# Fitting a nanobody to bacterial ribosomal protein bS16

Charged side chains are comfortable in water, so a binder that covers them must offer polar partners in return while also fitting the nonpolar surface between them. This site on the bacterial small ribosomal subunit protein bS16 posed that problem, mixing glutamates and lysines with aromatic and aliphatic residues across strands, loops and helices.

Target sequence: MAVSIRFRRGGRRNRAFYRIVVADSRSPRDGKFIENIGYYDPLPDPEVVEIKKDRMIYWLEKGAQPTSNLKSILKRNKIWQELQLQLKNSEVKSNQEESVETGMDTEPRVETEVETEQGGYDD

Starting nanobody (VHH): EVQLVESGGGVVQPGGSLRLSCAASGFTFRDVSMYWYRQAAGIERELIAAISYSGYAKYVDSVKGRFTISRDNSENTMYLQMNSLRAEDTGLYYCARLDIDDDSSRDGPFYYSWGQGTLVTVSS

Structure prediction before any mutation:
Amino acid sequence: MAVSIRFRRGGRRNRAFYRIVVADSRSPRDGKFIENIGYYDPLPDPEVVEIKKDRMIYWLEKGAQPTSNLKSILKRNKIWQELQLQLKNSEVKSNQEESVETGMDTEPRVETEVETEQGGYDD
Amino acid sequence: EVQLVESGGGVVQPGGSLRLSCAASGFTFRDVSMYWYRQAAGIERELIAAISYSGYAKYVDSVKGRFTISRDNSENTMYLQMNSLRAEDTGLYYCARLDIDDDSSRDGPFYYSWGQGTLVTVSS
């Protein structure tokens, strides 16, 4: 299933704005969507655009495809460049964590957050 | 929760300067874009300046070259330096943050978290 990140029109006639949504690429543009991750209001000058950075990063890492229109708006607002930097930092962190895990602490807790709540031991 | 507190408004002569401040709390300030709006009597609020989380600034043409928006992430504070003030700059100045977490009851600009506003009066 291909996933895209795109605009979904909202608002009224004569006062449009757009949600930035994650959706199945086969869905109609104004149909069902998976997640709302931002807003674009073209009416003000300067225009207003805002995204949930952590959600955008998550979906980009999953291979979601931003439309060319969305990418263009993000670039001219300097948001795309910040996202790309954050993606690179996320990749570096993941590699560091993998190195630490292979660093062989005697009890690696790769799923510590899951086991701390269900450990069957007293705390 | 989210709190925005504007300050620095006052009465000033045409050609004068003021510096507005917006102290923010209740969210991760360095992660969000911030906005200045103003409201003249009998008019709806208008966006006049925006600053992205990375410091990229944008302005409406009527204030470009006269106003400078900036932010200090270590102090959770946004600023608006207003120079060469004119009578048409008179109004209530609001700082704003877009709340993109509320997606079910929204009507566009109504998603903003707002401060109380600070009054700027430019009169001779």

All structures and binding outcomes here were predicted by a model, not measured. Each trial altered the parent sequence, meaning the best design up to that point. Numbering runs sequentially along each chain, without an antibody scheme, and substitutions are always in the binder.

## Trial 1: D31E

In CDR1, D31 lay against target K53 and formed a salt bridge with it. By the model, glutamate left the design about as likely to bind, and D31 stayed. E31 only grazed target E50, suggesting that the bridge contributed little.

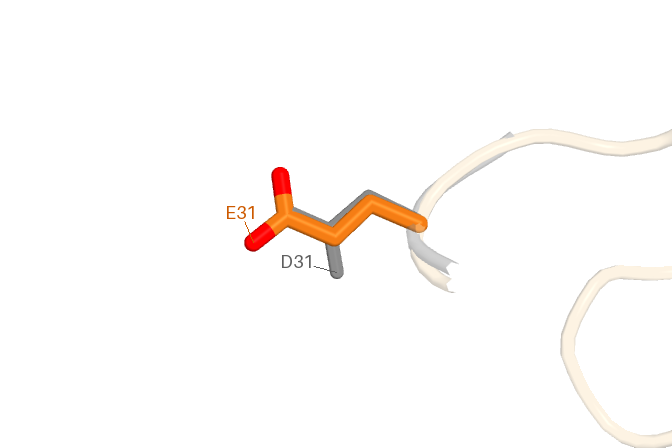
D31E, with the old binder overlaid on the new pose: old side chain gray, new orange, and target residues (blue in close-ups) too distant to draw. In every panel, a dashed line is a polar contact in that particular model; the discussion ignores those that don't recur across predictions.

## Trial 2: S33Y + K58H + L98D

S33 in CDR1 hydrogen-bonded to target E50, K58 in CDR2 engaged target P46, E47 and N77, and L98 in CDR3 rested on target Y39 and E50. The model judged the variant less likely to bind. It had no reliable pose; an aspartate near E50 may have been repelled, but no substitution was tested alone.

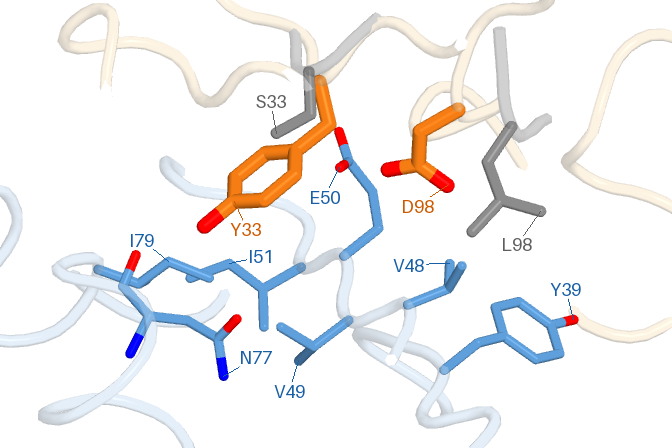
S33Y and L98D overlaid on the parent's pose, near target Y39 and E50.

## Trial 3: I100L

I100 in CDR3 contacted target Y39, E50, I51 and K52. With leucine, binding was predicted to be more likely, and this became the parent sequence. L100 exchanged target Y39 for G38 and made a backbone hydrogen bond to K52. Binder F110 reached target R19, while binder D101 lost its salt bridge to K52. Moving the side-chain branch away from the backbone may have let the loop settle better.

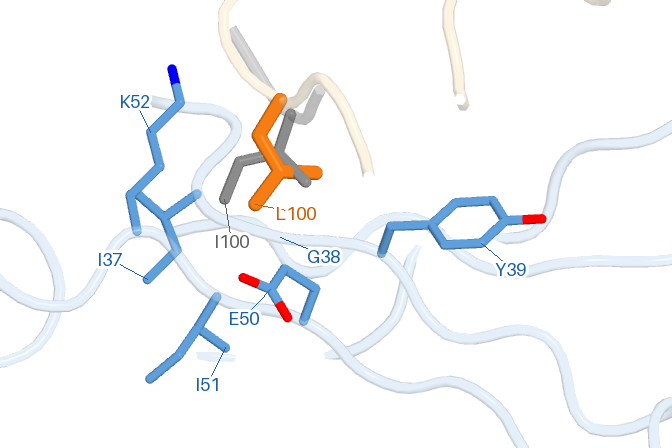
I100L beside target G38, Y39, E50, I51 and K52.

## Trial 4: F110P

Farther along CDR3, F110 leaned on target R19. Proline made the design far more likely to bind in the model and was carried forward. P110 sat against target Y39. Proline rings pair well with aromatic faces, and the restricted backbone may also have steadied the loop.

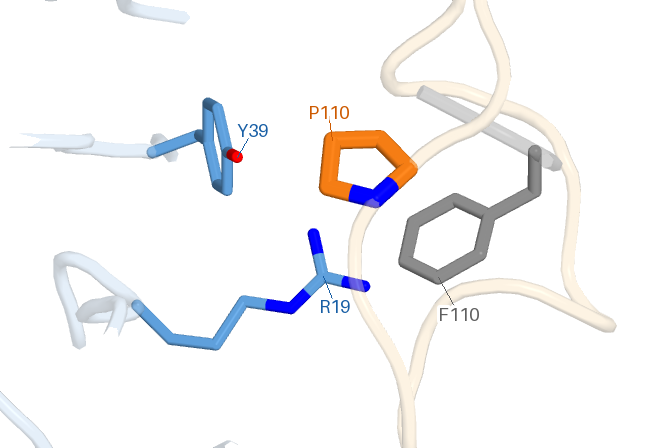
F110P with target R19 and Y39.

## Trial 5: P109Y

The neighboring P109 touched target F17 and Y39. Tyrosine lowered the predicted likelihood of binding. The pose moved and Y109 retained only F17, so the compact proline probably fitted the two rings better.

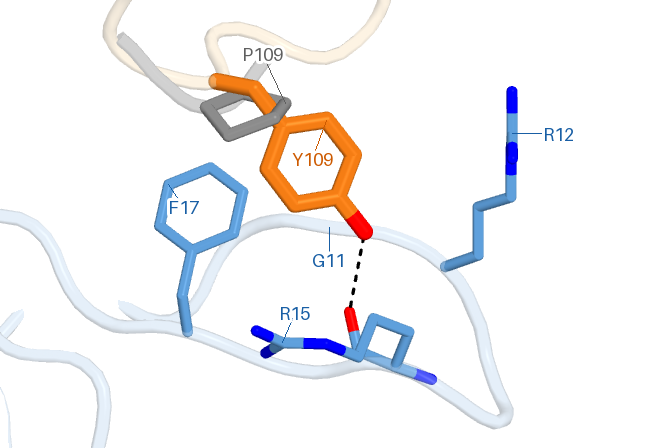
P109Y near target R15 and F17, with the old binder overlaid on the new pose.

## Trial 6: Y56R

Y56 in CDR2 lay along target N77 and K78. The arginine variant was much less likely to bind, by the model. R56 kept only K78, and binder K58 lost its hydrogen bond to the target E47 backbone. Replacing a ring with a positive charge beside a lysine was plausibly unfavorable.

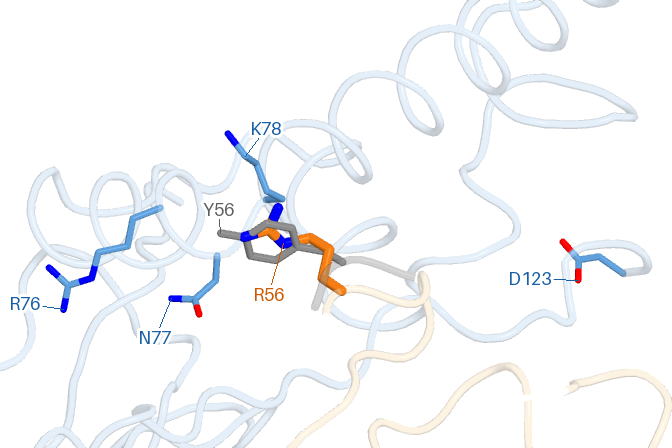
Y56R beside target R76, N77 and K78.

## Trial 7: L100F

L100 nestled against target E50, I51 and K52. The model found binding far less likely with phenylalanine. The ring additionally reached target I37, G38 and Y39, but the binder shifted, its Y53 meeting target I79 and its L98 leaving E50. The added bulk seemed to displace the interface.

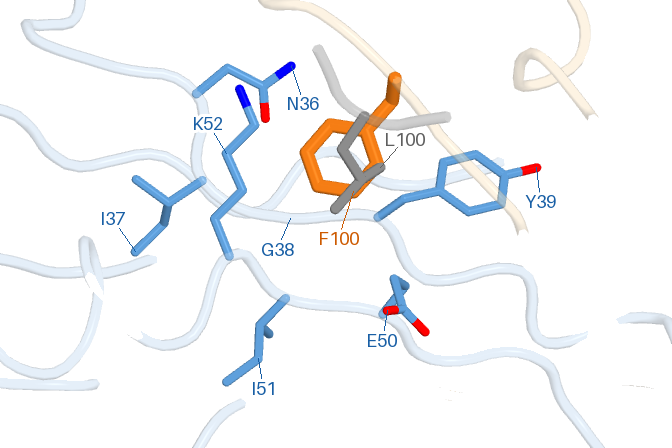
L100F among target I37, G38, Y39, E50, I51 and K52.

## Trial 8: S33T + L100F + D107N

S33 made a backbone hydrogen bond to target E50, L100 covered E50 through K52, and D107 in CDR3 brushed target F17 and R19. This combination was computed to be less likely to bind. T33 added a hydrogen bond to E50, F100 again spread toward target I37, and N107 remained peripheral. The setback was smaller than with L100F alone, so one or both companions may have compensated.

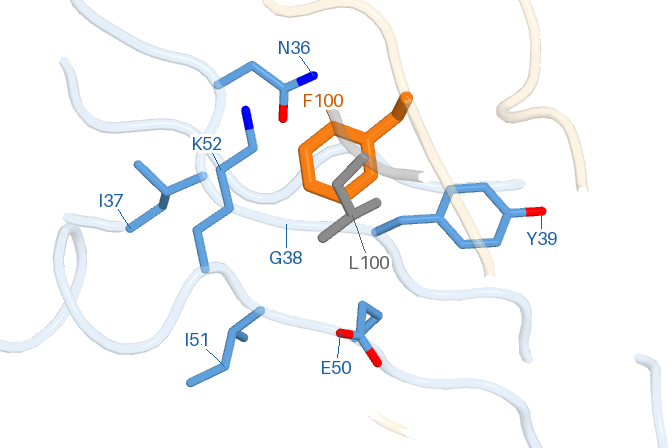
L100F in the triple variant, near target I37, Y39 and E50.

## Trial 9: S33K

S33, with its backbone bond to target E50, was next replaced by lysine. Predicted binding became far less likely, and no dependable pose emerged. Although its charge complemented E50, lysine was probably too long for the space.

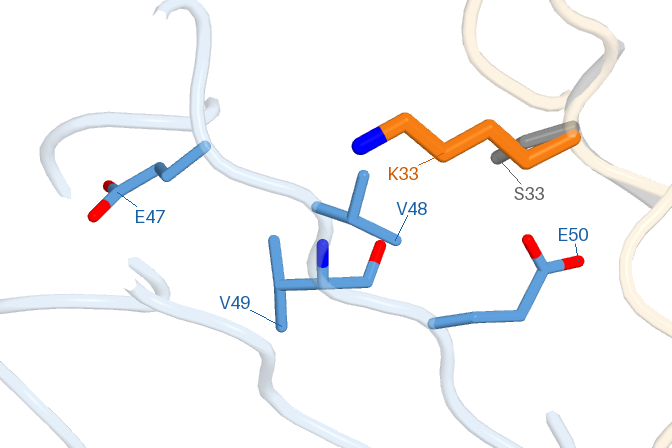
S33K overlaid on the parent's pose, beside target E47 through E50.

## Trial 10: Y53V + Y56F + L100H

Y53 in CDR2 contacted target K53 and E82, Y56 met target N77 and K78, and L100 met target E50 through K52. The model rated this variant much less likely to bind and could not place it confidently. With three packing residues changed together, the cause remained unresolved.

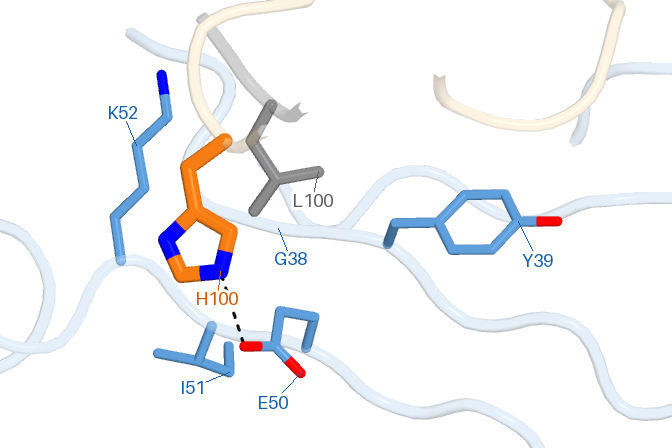
L100H with target Y39, E50, I51 and K52.

## Trial 11: Y53K

Binder Y53 rested on the helical target residues K53 and E82. Lysine left the design less likely to bind, according to the model. It formed a salt bridge with target E50 and a hydrogen bond to the I51 backbone, but binder D31 lost its bridge to target K53, and binder S54 left target E82. The new polar links apparently could not replace aromatic packing.

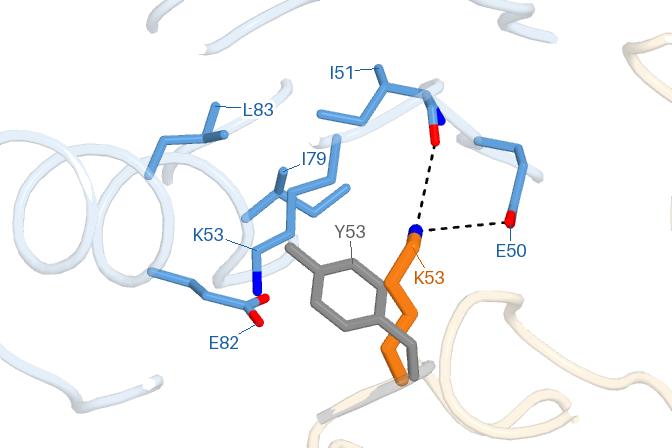
Y53K among target E50, I51, K53 and E82.

## Trial 12: K58W

K58 touched target P46 and hydrogen-bonded to target N77 and the E47 backbone. With tryptophan, the modelled chance of binding fell sharply. No trustworthy pose remained; a rigid indole presumably could not reproduce the reach and bonding of lysine.

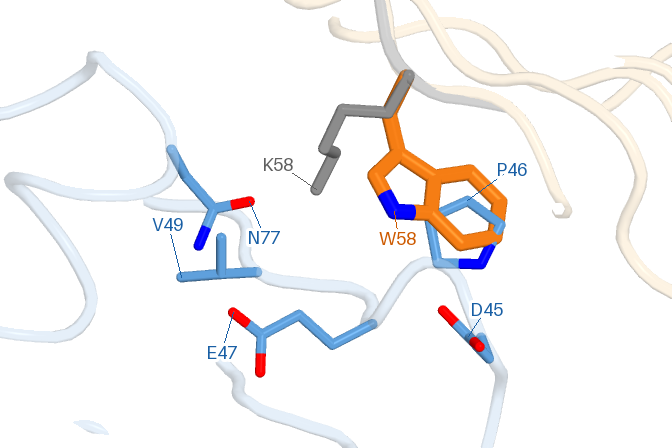
K58W overlaid on the parent's pose, near target P46, E47 and N77.

## Trial 13: P110Y

P110 lay against target Y39. Tyrosine here was predicted to make binding far less likely. Y110 merely skimmed target R15, the pose changed, and binder S54 lost target E82. As with phenylalanine, a large ring seemed a poor replacement for proline.

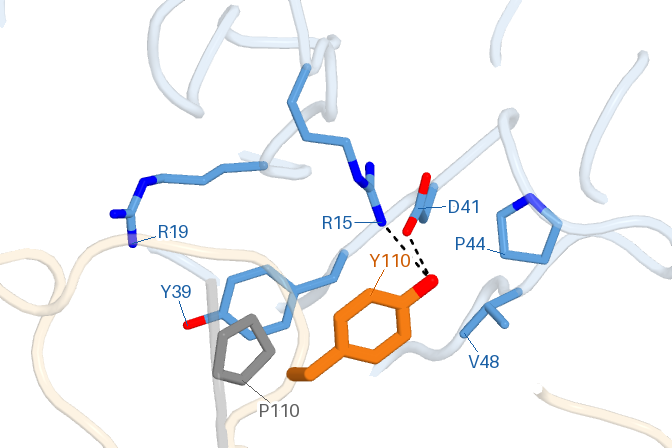
P110Y with target R15, R19 and Y39.

## Trial 14: Y53F + L100I + P110F

This trial altered Y53, which touched target K53 and E82, and reverted L100 and P110, which covered target E50 through K52 and Y39. The result was much less likely to bind, by the model. In a shifted pose, F53 added target I51 and I79, I100 met Y39, and F110 moved to target F17 and D41. Undoing two earlier gains probably explained the decline.

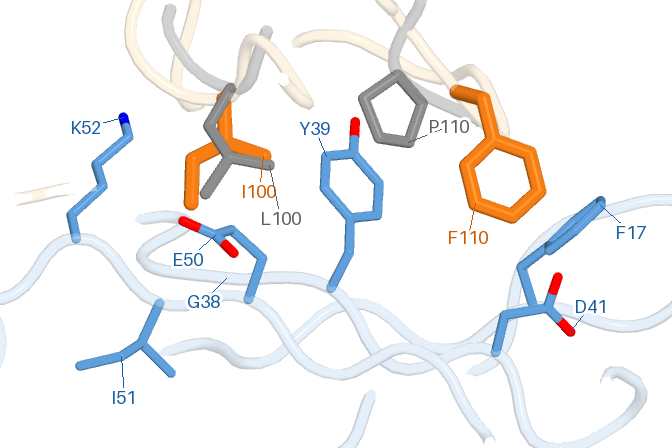
L100I and P110F near target F17, Y39, D41 and K52.

## Trial 15: S33T + Y53F + L98I

S33 bonded to target E50, Y53 lay on target K53 and E82, and L98 touched target Y39 and E50. The model favored this variant as more likely to bind, making it the parent sequence. T33 added a hydrogen bond to E50, F53 gained target I51 and I79, and I98 kept leucine's partners. Either the bond or the nonpolar packing could have helped, but their effects were not separated.

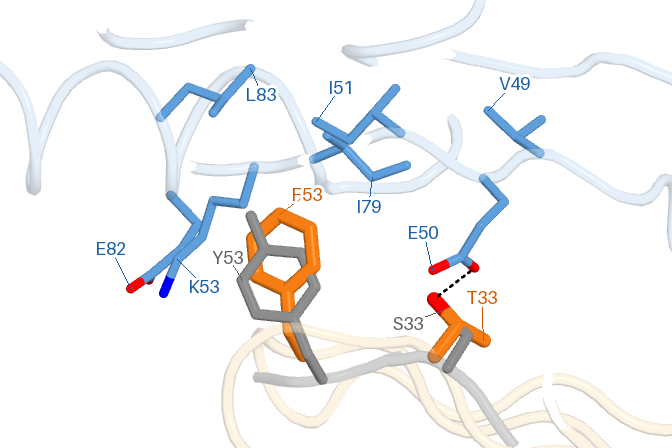
Y53F and S33T beside target E50, I51, I79 and E82.

## Trial 16: T33L + Y59W + P110M

T33 hydrogen-bonded to target E50, Y59 in CDR2 grazed target P46, and P110 contacted target Y39. Binding became far less likely in the prediction. L33 touched E50 without those bonds, W59 stayed marginal, and M110 kept Y39, but the pose moved and binder P109 lost target F17 and Y39. Both lost bonds and a disturbed CDR3 may have contributed.

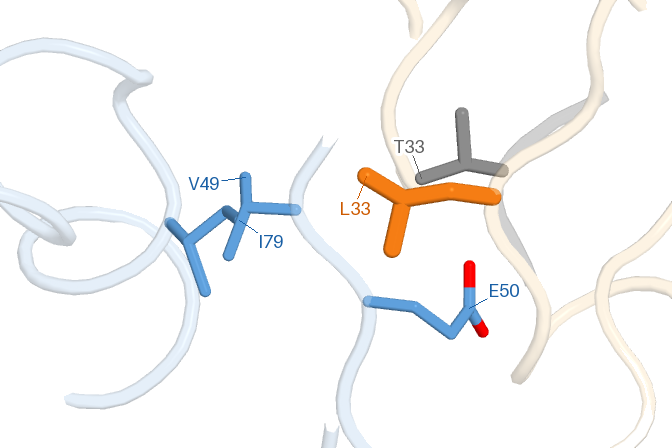
T33L with target V49, E50 and I79.

## Trial 17: S52N

S52 in CDR2 had no consistent target contact. Asparagine raised the modelled likelihood of binding and was kept. N52 hydrogen-bonded to the target N77 backbone, and binder F53 gained target L83. The longer amide probably spanned a gap that serine could not.

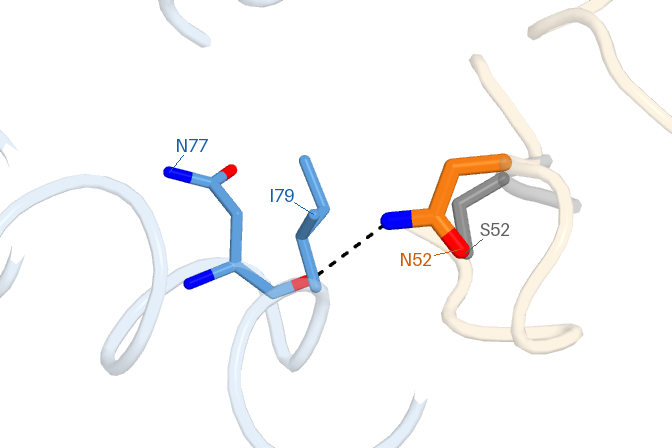
S52N near target N77 and I79.

## Trial 18: L100Y

L100 packed along target E50 through K52, with a backbone hydrogen bond to K52. By the model, the tyrosine variant was far less likely to bind. Y100 gained target Y39 but lost I51 and that bond, while binder P109 lost Y39. The ring may have crowded the neighboring CDR3 contacts.

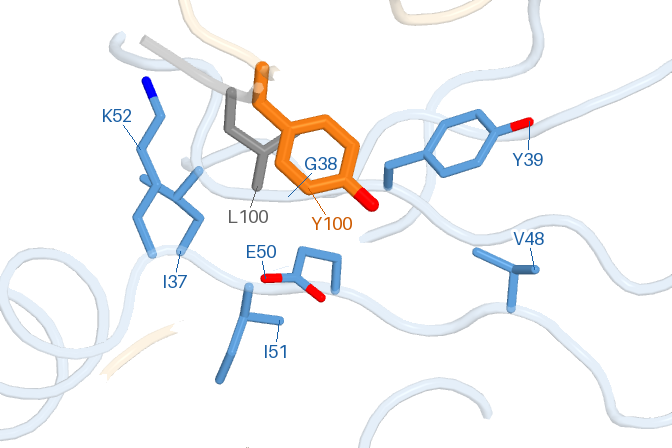
L100Y among target Y39, E50, I51 and K52.

## The resulting design and what the target wants

The best design carried S33T + S52N + Y53F + L98I + I100L + F110P and was predicted to be far more likely to bind than the starting nanobody.

Final sequence: EVQLVESGGGVVQPGGSLRLSCAASGFTFRDVTMYWYRQAAGIERELIAAINFSGYAKYVDSVKGRFTISRDNSENTMYLQMNSLRAEDTGLYYCARIDLDDDSSRDGPPYYSWGQGTLVTVSS

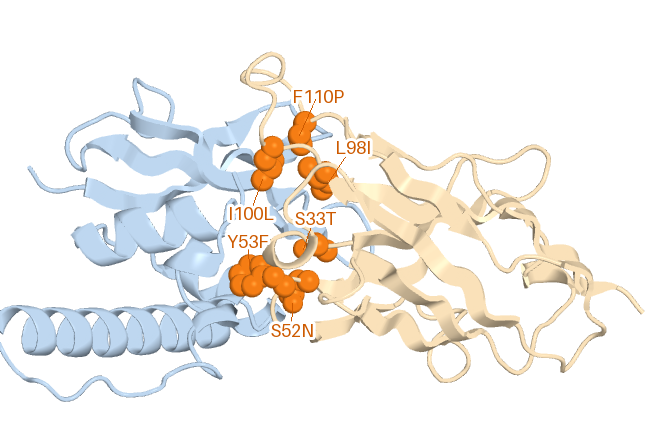
The final complex, with the target pale blue, the binder pale orange and changed side chains as orange spheres.

The predictions favored compact CDR3 packing: prolines at binder positions 109 and 110 against target F17 and Y39, leucine at 100 along target E50 through K52, and an aliphatic residue at 98. Binder position 53 suited an aromatic ring facing the target's helices, as did 56 beside target K78. The favored polar groups were a small hydroxyl side chain at 33 for target E50, asparagine at 52 for the target N77 backbone, and lysine at 58 for target N77 and the E47 backbone.

The model disfavored large binder side chains at 33, aromatic replacements at 58, 100, 109 and 110, and positive charges at 53 and 56. Extra contacts or a new salt bridge did not suffice when neighboring interactions were lost.